Nanobody variants against a tetratricopeptide repeat protein

The target was a tetratricopeptide repeat-containing protein from Lewinellaceae, or possibly one domain of it. Its binding site was a mostly helical surface on which aromatic and aliphatic side chains lay alongside charged ones.

Target sequence: MTRKERIEAMLLENPKDAFLRFALAKEHEKEGADAGAREIYEQLVQDEPEYVGTYYHLGKTLERLNEQSEAWRIYSEGIRVTRRLGEKHAMSELAGARLELGDEDDFE

Starting nanobody (VHH) sequence: QLQLVESGGGLVQAGGSMRLSCAASGTIIDSQVGWHRQAPGKQRELVAKIFDWSTIYDDSVKGRFTISRDNTKNTVYLQMNSLKVEDTAVYYCAAQSVENVEKEYWGQGTQVTVSS

Computed backbone of the complex, before any changes:
């Protein structure tokens, strides 16, 4: 069985497990299937909005798909959530990634 | 391969605090690390887990326990406050890499005993 198939089998028993869903999205990224990775990360943001690692990785996936405006919005949402939760390291990483995209004037 | 060593357990009075450490023999930056506990005659149960900066807690410990990590020391901590007699158990650390989710590494455990 491939690594992706093993993760999918584990998800049959724990379909909402955030770590396994994240691991599956990473397997899609390794295959160059960024659209599949995006879908998984978007569902994870909806289901687990306080699973803060998702925002950074979804943003980077959106950049690879040339969706810079959506990446800006996802980083901004992640900054807001991490600020509310007091997650300073995650907030700093998200702020850095957003800054690399450009100015607030270009996106907001 | 990856070795995990728990420390910090012992005897504490109810209402007290204790901090457990889980030191890993290698990097855990890409790993989910969790604390589990097993009381005599009971099944092992999840207490808390952390992946990257994301944390998940069992309802029985929310607001009392805090999981954290120090990637420079390859160490995960469990801060346990407001301890109750029912928290008495052997506490185990477990790690699971996002790159190989089916391999789970376990420590040998550390005893936590909460006396009334």
């Amino acid at each position: 069985m491939t690594r992706k198939e093993r993760i999918e089998a584990m998800l049959l028993e724990n379909p909402k497990d955030a770590f396994l869903r994240f691991a599956l999205a990473k397997e899609h990224e390794k295959e160059g299937a960024d659209a599949g990775a995006r879908e998984i990360y978007e569902q994870l943001v909806q289901d687990e909005p306080e699973y803060v690692g998702t925002y950074y990785h979804l943003g980077k996936t959106l950049e690879r798909l040339n969706e810079q405006s959506e990446a800006w919005r996802i980083y901004s949402e992640g900054i807001r959530v991490t600020r509310r939760l007091g997650e300073k390291h995650a907030m700093s990483e998200l702020a850095g990634a957003r800054l690399e995209l450009g100015d607030e004037d270009d996106f907001e | 391969q990856l070795q995990l060593v728990e420390s910090g357990g012992g005897l504490v009075q109810a209402g007290g605090s204790m901090r457990l450490s889980c030191a890993a023999s290698g990097t855990i930056i890409d790993s989910q690390v969790g604390w589990h506990r097993q009381a005599p005659g009971k099944q092992r149960e999840l207490v808390a887990k952390i992946f990257d900066w994301s944390t998940i807690y069992d309802d029985s410990v929310k607001g009392r326990f805090t999981i954290s990590r120090d990637n420079t020391k390859n160490t995960v901590y469990l801060q346990m406050n407001s301890l109750k007699v029912e928290d008495t158990a052997v506490y185990y650390c477990a790690a699971q890499s996002v790159e190989n989710v089916e391999k789970e590494y376990w420590g040998q455990g550390t005893q936590v005993t909460v006396s009334s």

Residues were numbered sequentially along each chain, not by an antibody scheme. The site included a hydrophobic patch of target Met10, Phe19, Leu20, Phe22 and Tyr51, together with target Arg3, Arg6, Lys30, His89 and Ala90, and the nanobody met it with its binding loops, CDR1, CDR2 and CDR3. All structures and binding effects described here were computed predictions, and none was measured. Each trial was made from, and compared with, the best variant so far, called the working design.

Trial 1 made the substitution V101A in CDR3, and predicted binding was greatly reduced. Binder Val101 had rested against target Met10, Phe19 and Leu20, whereas the alanine variant could not be placed reliably on the target. Removing the two methyl groups probably left that hydrophobic surface poorly filled.

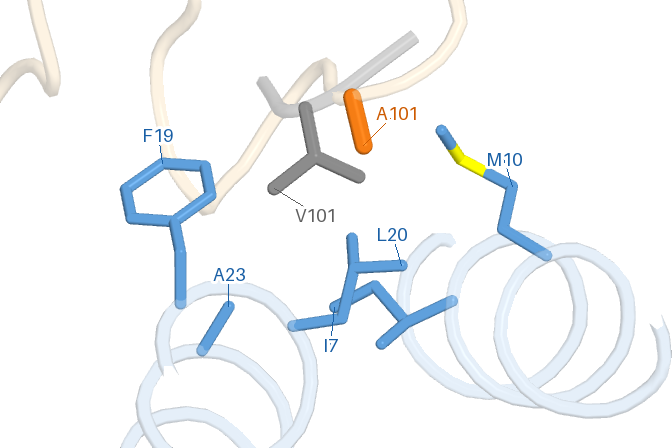
V101A laid onto the earlier design's pose near target Met10, Phe19 and Leu20, with the old side chain gray, the new one orange and target residues blue. Each close-up shows one of several predicted models, with close polar atoms joined by dashes; only those that persist from model to model count as bonds in the text.

Trial 2, D52E in CDR2, scored below the working design. Binder Asp52 had only grazed target Gly53, and the glutamate variant gave no dependable model of the complex. So marginal a contact did not explain the cost of a longer acidic side chain.

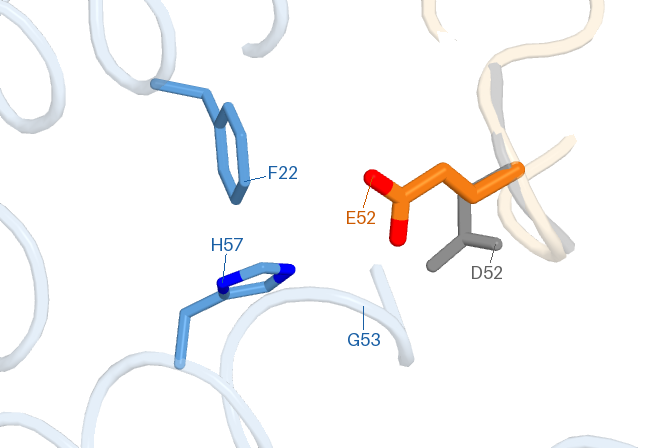
D52E overlaid on the earlier pose, with target Phe22, Gly53 and His57.

Trial 3 combined W53G in CDR2 with E102D in CDR3 and was expected to give a far weaker binder. Binder Trp53 had lain against target His89 and Ala90, while binder Glu102 had formed a salt bridge with target Arg6. The variant's placement was uncertain, and the lost ring, the shortened acid or both could have been responsible.

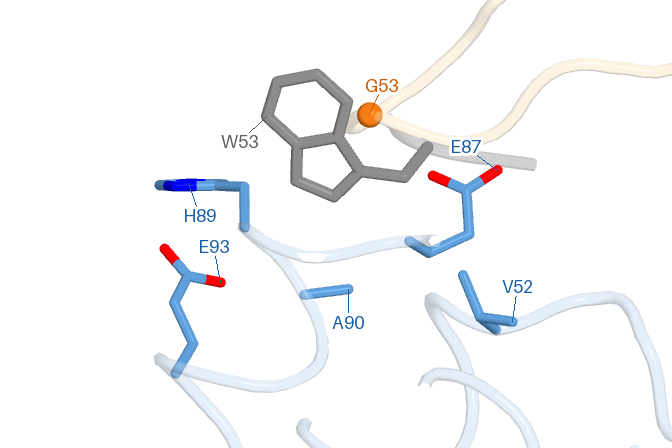
W53G with target Val52, His89 and Ala90.

In trial 4, E102G was predicted to be severely damaging. Binder Glu102 had both leaned on target Arg6 and paired with its positive charge. Glycine could do neither and may also have loosened the loop, which would account for the lack of a well-defined complex.

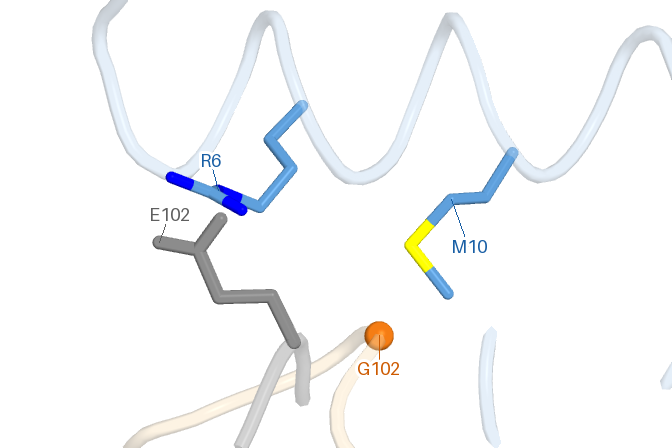
E102G with target Arg6 and Met10.

Trial 5 introduced Q32A in CDR1, which scored far below the working design. Binder Gln32 had touched target Phe19, and no reliable arrangement emerged with alanine. Although polar, glutamine can lay its methylenes and flat amide against an aromatic ring, and alanine was probably too short to reach.

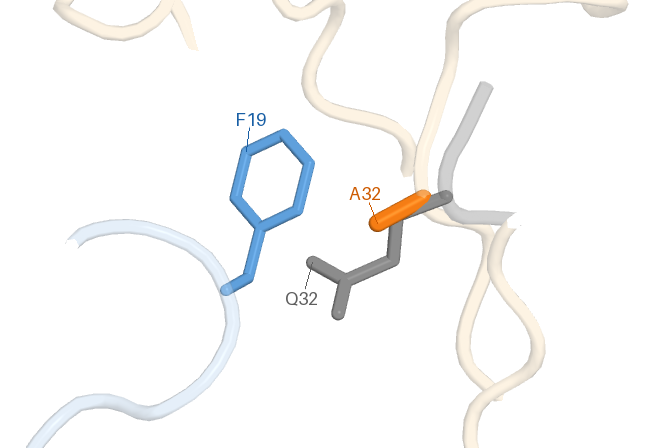
Q32A with target Phe19.

Trial 6 paired Q32Y with S54F in CDR2, a combination expected to hurt badly. Besides the contact of binder Gln32 with target Phe19, this altered binder Ser54, which had nestled against target Tyr51 and hydrogen-bonded to the backbone of target Val52 and Gly53. Either new ring might have crowded the interface, but there was no trustworthy structure, and their effects could not be separated.

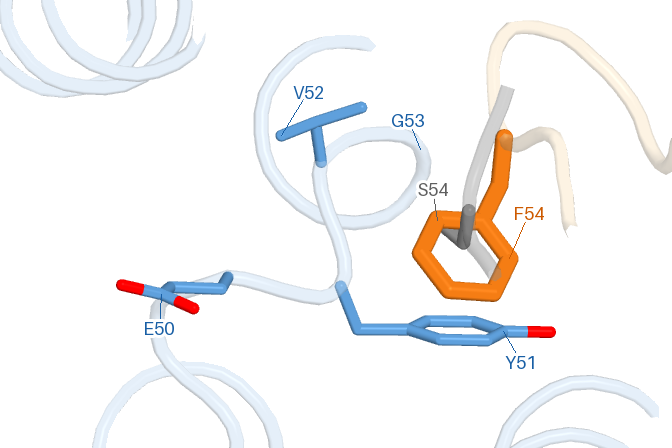
S54F with target Tyr51, Val52 and Gly53.

With F51N and W53Y, both in CDR2, predicted binding in trial 7 was sharply reduced. Binder Phe51 had sat among target Phe19, Phe22 and Tyr51, and binder Trp53 against target His89 and Ala90. The variant's orientation was unresolved. A small polar asparagine would suit the aromatic cluster poorly, and tyrosine offers less surface than tryptophan, so both may have contributed.

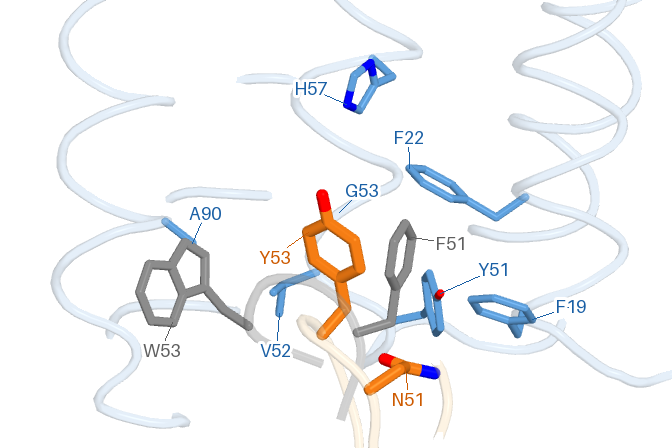
F51N and W53Y with target Phe19, Phe22, Tyr51 and Ala90.

Trial 8 made W53G alone, and the variant was expected to be a much weaker binder. Without the indole ring that had covered target His89 and Ala90, no convincing complex was predicted. This substitution was therefore enough for a large loss like that of trial 3, leaving the effect of E102D unknown.

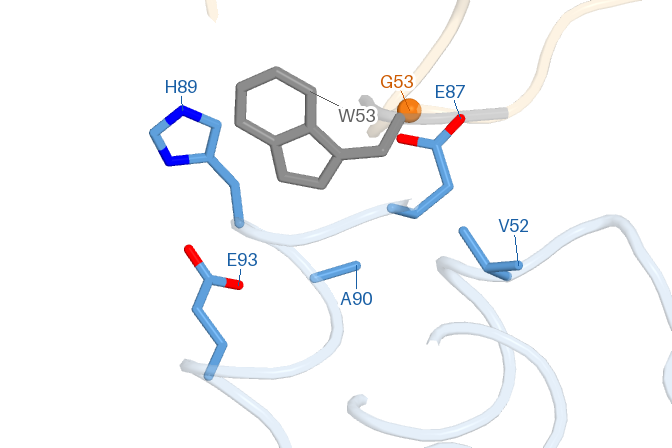
W53G overlaid on the earlier pose, with target Glu87, His89 and Ala90.

Trial 9 made E99D in CDR3, and predicted binding was improved. Binder Glu99 had formed a backbone hydrogen bond to target Arg3 and a salt bridge with target Lys30, while lying near the like charge of target Glu27. Aspartate kept all of this and added a salt bridge with target Lys26, suggesting that the shorter chain held its charge more favorably between the lysines. E99D was carried into the working design.

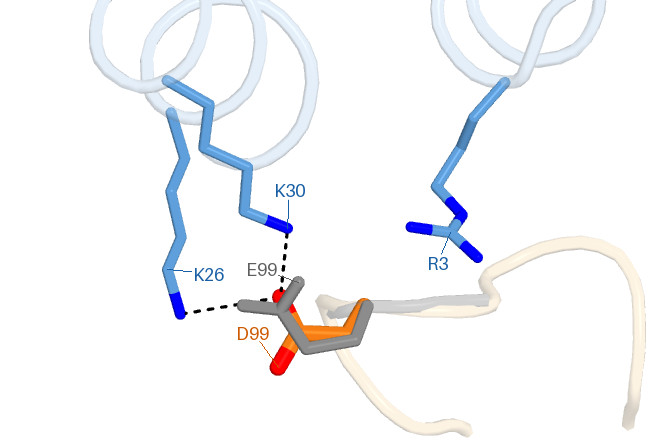
E99D with target Arg3, Lys26 and Lys30.

Trial 10, V101I, was expected to hurt. In the working design, binder Val101 contacted target Ile7, Met10, Phe19 and Leu20, and isoleucine kept all but Ile7. Elsewhere, binder Phe51 lost contact with target Tyr51, and target Lys26 lost both its contact with binder Val98 and its salt bridge with binder Asp99. The extra carbon seemed to shift the nanobody enough to disturb other parts of the interface.

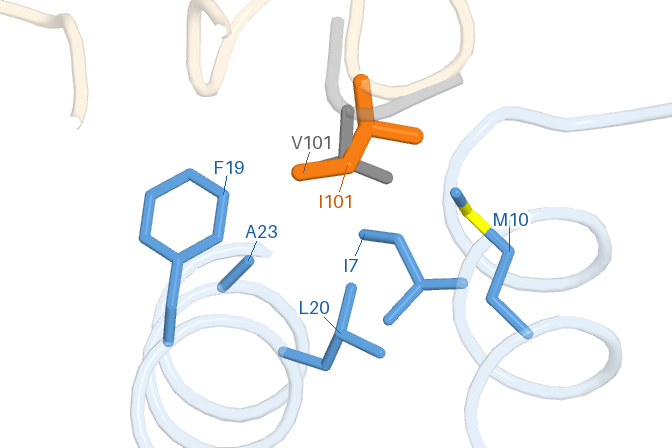
V101I with target Ile7, Met10, Phe19 and Leu20.

In trial 11, S97R in CDR3 scored far below the working design. Binder Ser97 had only brushed target Phe19, so a lost contact was an unlikely explanation. A long, charged arginine may have disturbed the loop, although the modelled complex was too uncertain to show this.

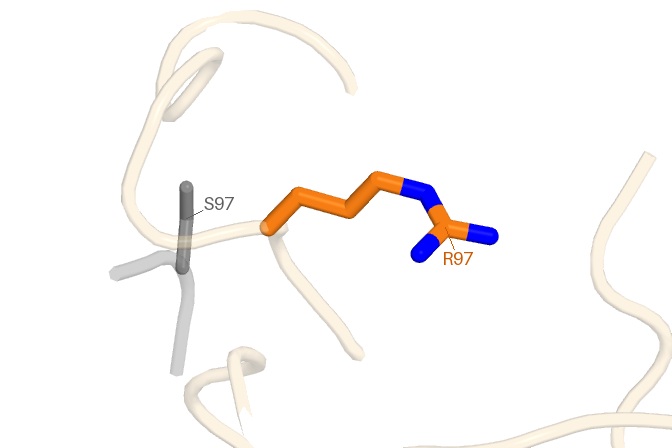
S97R, with no target residue close enough to be drawn.

Trial 12 introduced D52L, which was predicted to be advantageous. In the working design, binder Asp52 lay near another negative charge, target Glu93. Leucine removed that pairing and reached target Phe22. Relief of repulsion and added hydrophobic contact were both plausible causes, consistent with the failure of the still acidic glutamate to help in trial 2. D52L joined E99D in the working design.

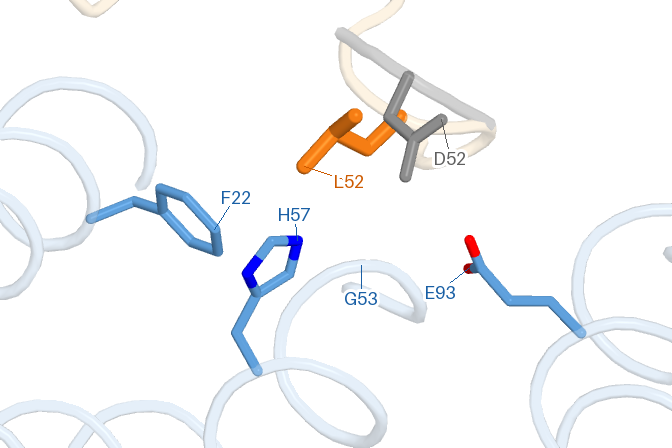
D52L with target Phe22, His57 and Glu93.

Trial 13 combined Q32M with W53G, and predicted binding was greatly reduced. Binder Gln32 had met target Phe19, and binder Trp53 had met target His89 and Ala90, but the new contacts could not be assigned. Since W53G had already been very damaging alone, the trial said little about methionine at binder position 32.

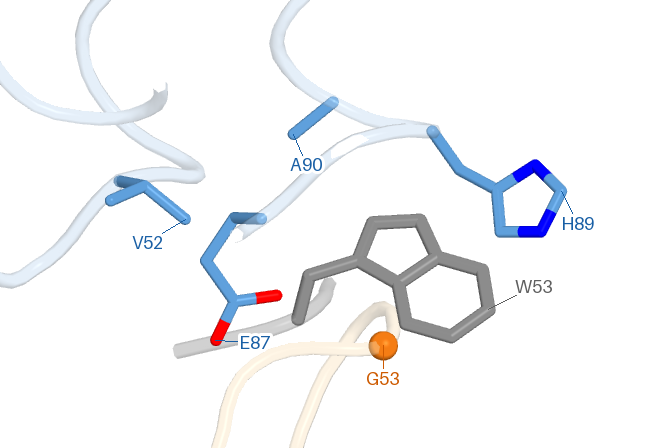
W53G with target Val52, Glu87, His89 and Ala90.

In trial 14, S54G was expected to yield a far weaker binder. Binder Ser54 had touched target Tyr51 and hydrogen-bonded to the backbone of target Val52 and Gly53, while the glycine variant had no clear position on the target. Loss of the hydroxyl, perhaps with added loop flexibility, was the likely cause.

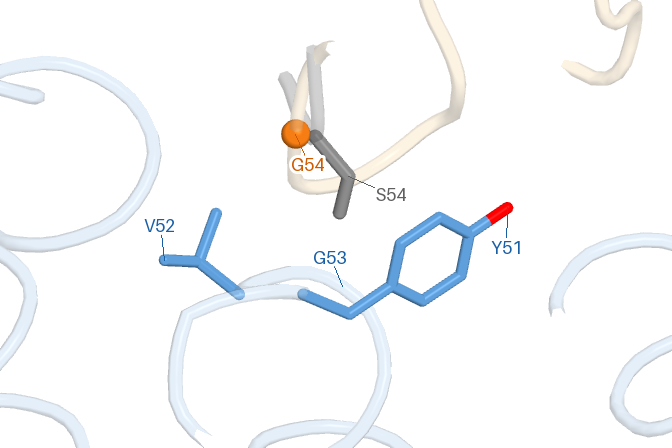
S54G overlaid on the earlier pose, with target Tyr51, Val52 and Gly53.

Trial 15 made S54F alone, which was predicted to be highly damaging. The phenyl ring offered no hydrogen bond to the backbone of target Val52 and Gly53 and was probably too bulky for serine's place, and no reliable complex resulted. Together with trial 14, this suggested a need for a side chain both small and polar. It also meant that the loss in trial 6 could not be pinned on Q32Y.

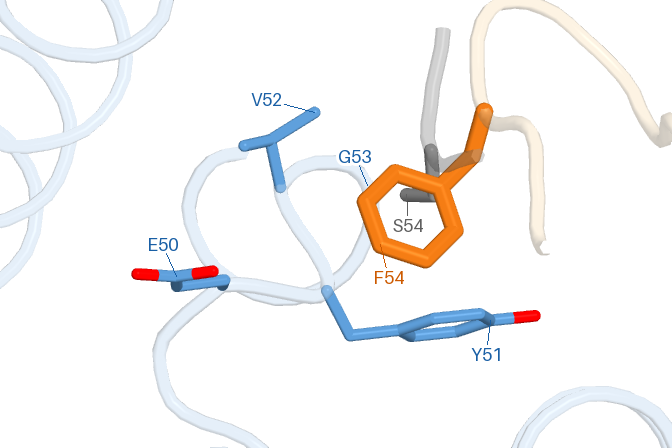
S54F with target Glu50, Tyr51, Val52 and Gly53.

Trial 16, F51L with V101L, scored far below the working design. Binder Phe51 had engaged target Phe19, Phe22 and Tyr51, and binder Val101 had engaged target Met10, Phe19 and Leu20. Both positions stayed hydrophobic, yet the variant's placement became doubtful. Shape apparently mattered at one or both of them.

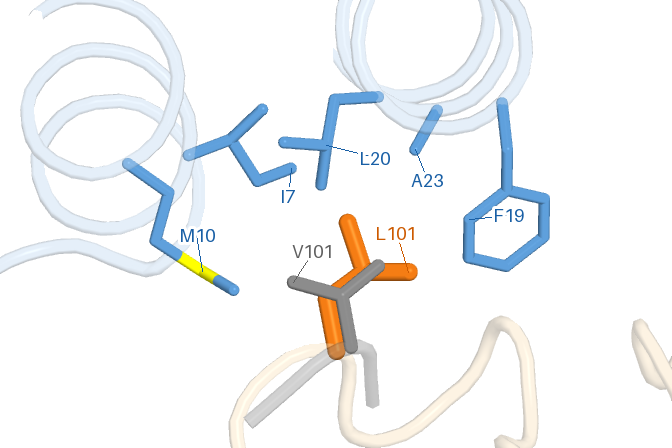
V101L overlaid on the earlier pose, with target Met10, Phe19 and Leu20.

Trial 17, Q96I with D99W in CDR3, scored above the working design. Binder Ile96 contacted target Phe19, as glutamine had, but with a wholly nonpolar side chain. Binder Trp99 kept the backbone hydrogen bond to target Arg3 and lay against target Lys26 and Lys30 in place of the salt bridges. The like-charge pairing with target Glu27 disappeared, as did the contact of binder Val98 with target Lys26. Lysine's long hydrocarbon stem can support an aromatic ring, which may have offset the lost salt bridges, but neither substitution could be credited alone. Both were carried forward.

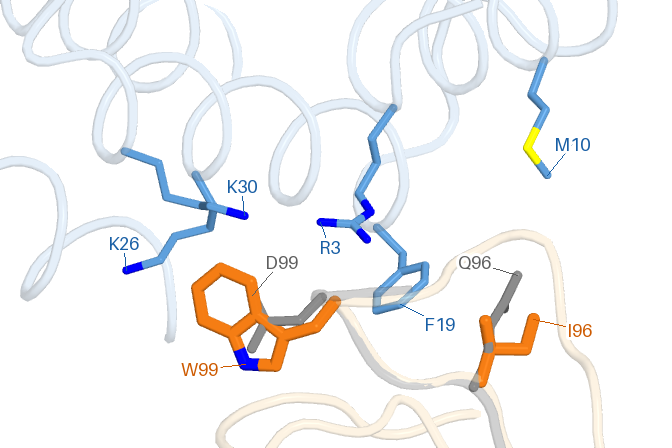
Q96I and D99W with target Arg3, Phe19, Lys26 and Lys30.

In trial 18, K49Y in CDR2 was expected to hurt severely. Binder Lys49 had formed a salt bridge with Asp17 in a target loop. Neutral tyrosine could not supply that charge, and this loss or the ring's bulk probably explained why no dependable complex was predicted.

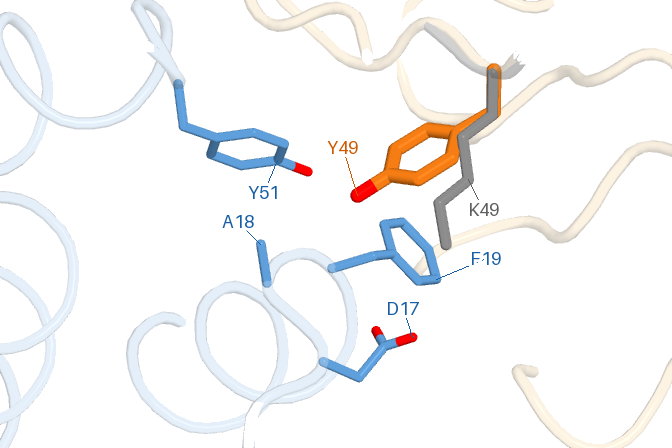
K49Y overlaid on the earlier pose, with target Asp17, Phe19 and Tyr51.

The best design overall came from trial 17. It differed from the start by D52L, Q96I and E99W, the last by way of aspartate. It was expected to be a far stronger binder than the start, and its interface was modelled with confidence.

Final nanobody sequence: QLQLVESGGGLVQAGGSMRLSCAASGTIIDSQVGWHRQAPGKQRELVAKIFLWSTIYDDSVKGRFTISRDNTKNTVYLQMNSLKVEDTAVYYCAAISVWNVEKEYWGQGTQVTVSS

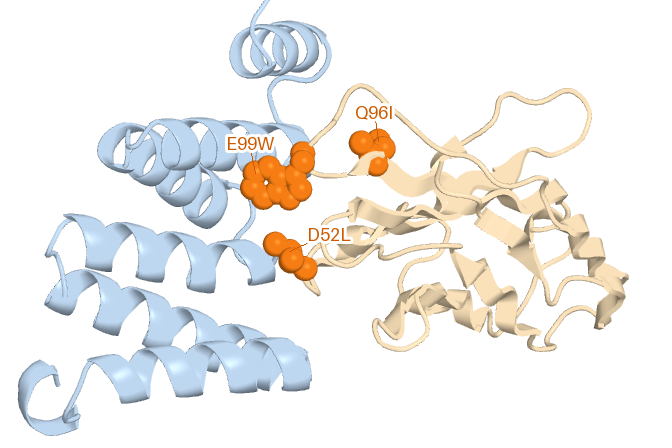
The whole final complex, with the target pale blue, the binder pale orange and the side chains that differ from the start as orange spheres.

The predictions favored a binder that closely covered target Phe19 and its hydrophobic neighbors, using binder Gln32, Phe51, Ile96, Val98 and Val101. Valine suited binder position 101 better than either alanine or isoleucine, and glutamine suited position 32 better than alanine. An aromatic ring at position 51 and isoleucine at 96 looked appropriate, although these positions were changed only alongside others. Binder position 52 did better with leucine against target Phe22 than with an acid, and position 53 did far better with tryptophan over target His89 and Ala90 than with glycine.

Around this core, the predictions favored keeping the polar anchors: binder Lys49 opposite target Asp17, binder Glu102 opposite target Arg6, and the small binder Ser54 against the target backbone. Binder position 99, facing target Lys26 and Lys30, was more adaptable, with aspartate preferred to glutamate and tryptophan better still when accompanied by Ile96. The changes to avoid were trimming contact residues to glycine or alanine, removing the charges at binder positions 49 and 102, and adding bulk at 54 or 101 or an arginine at 97.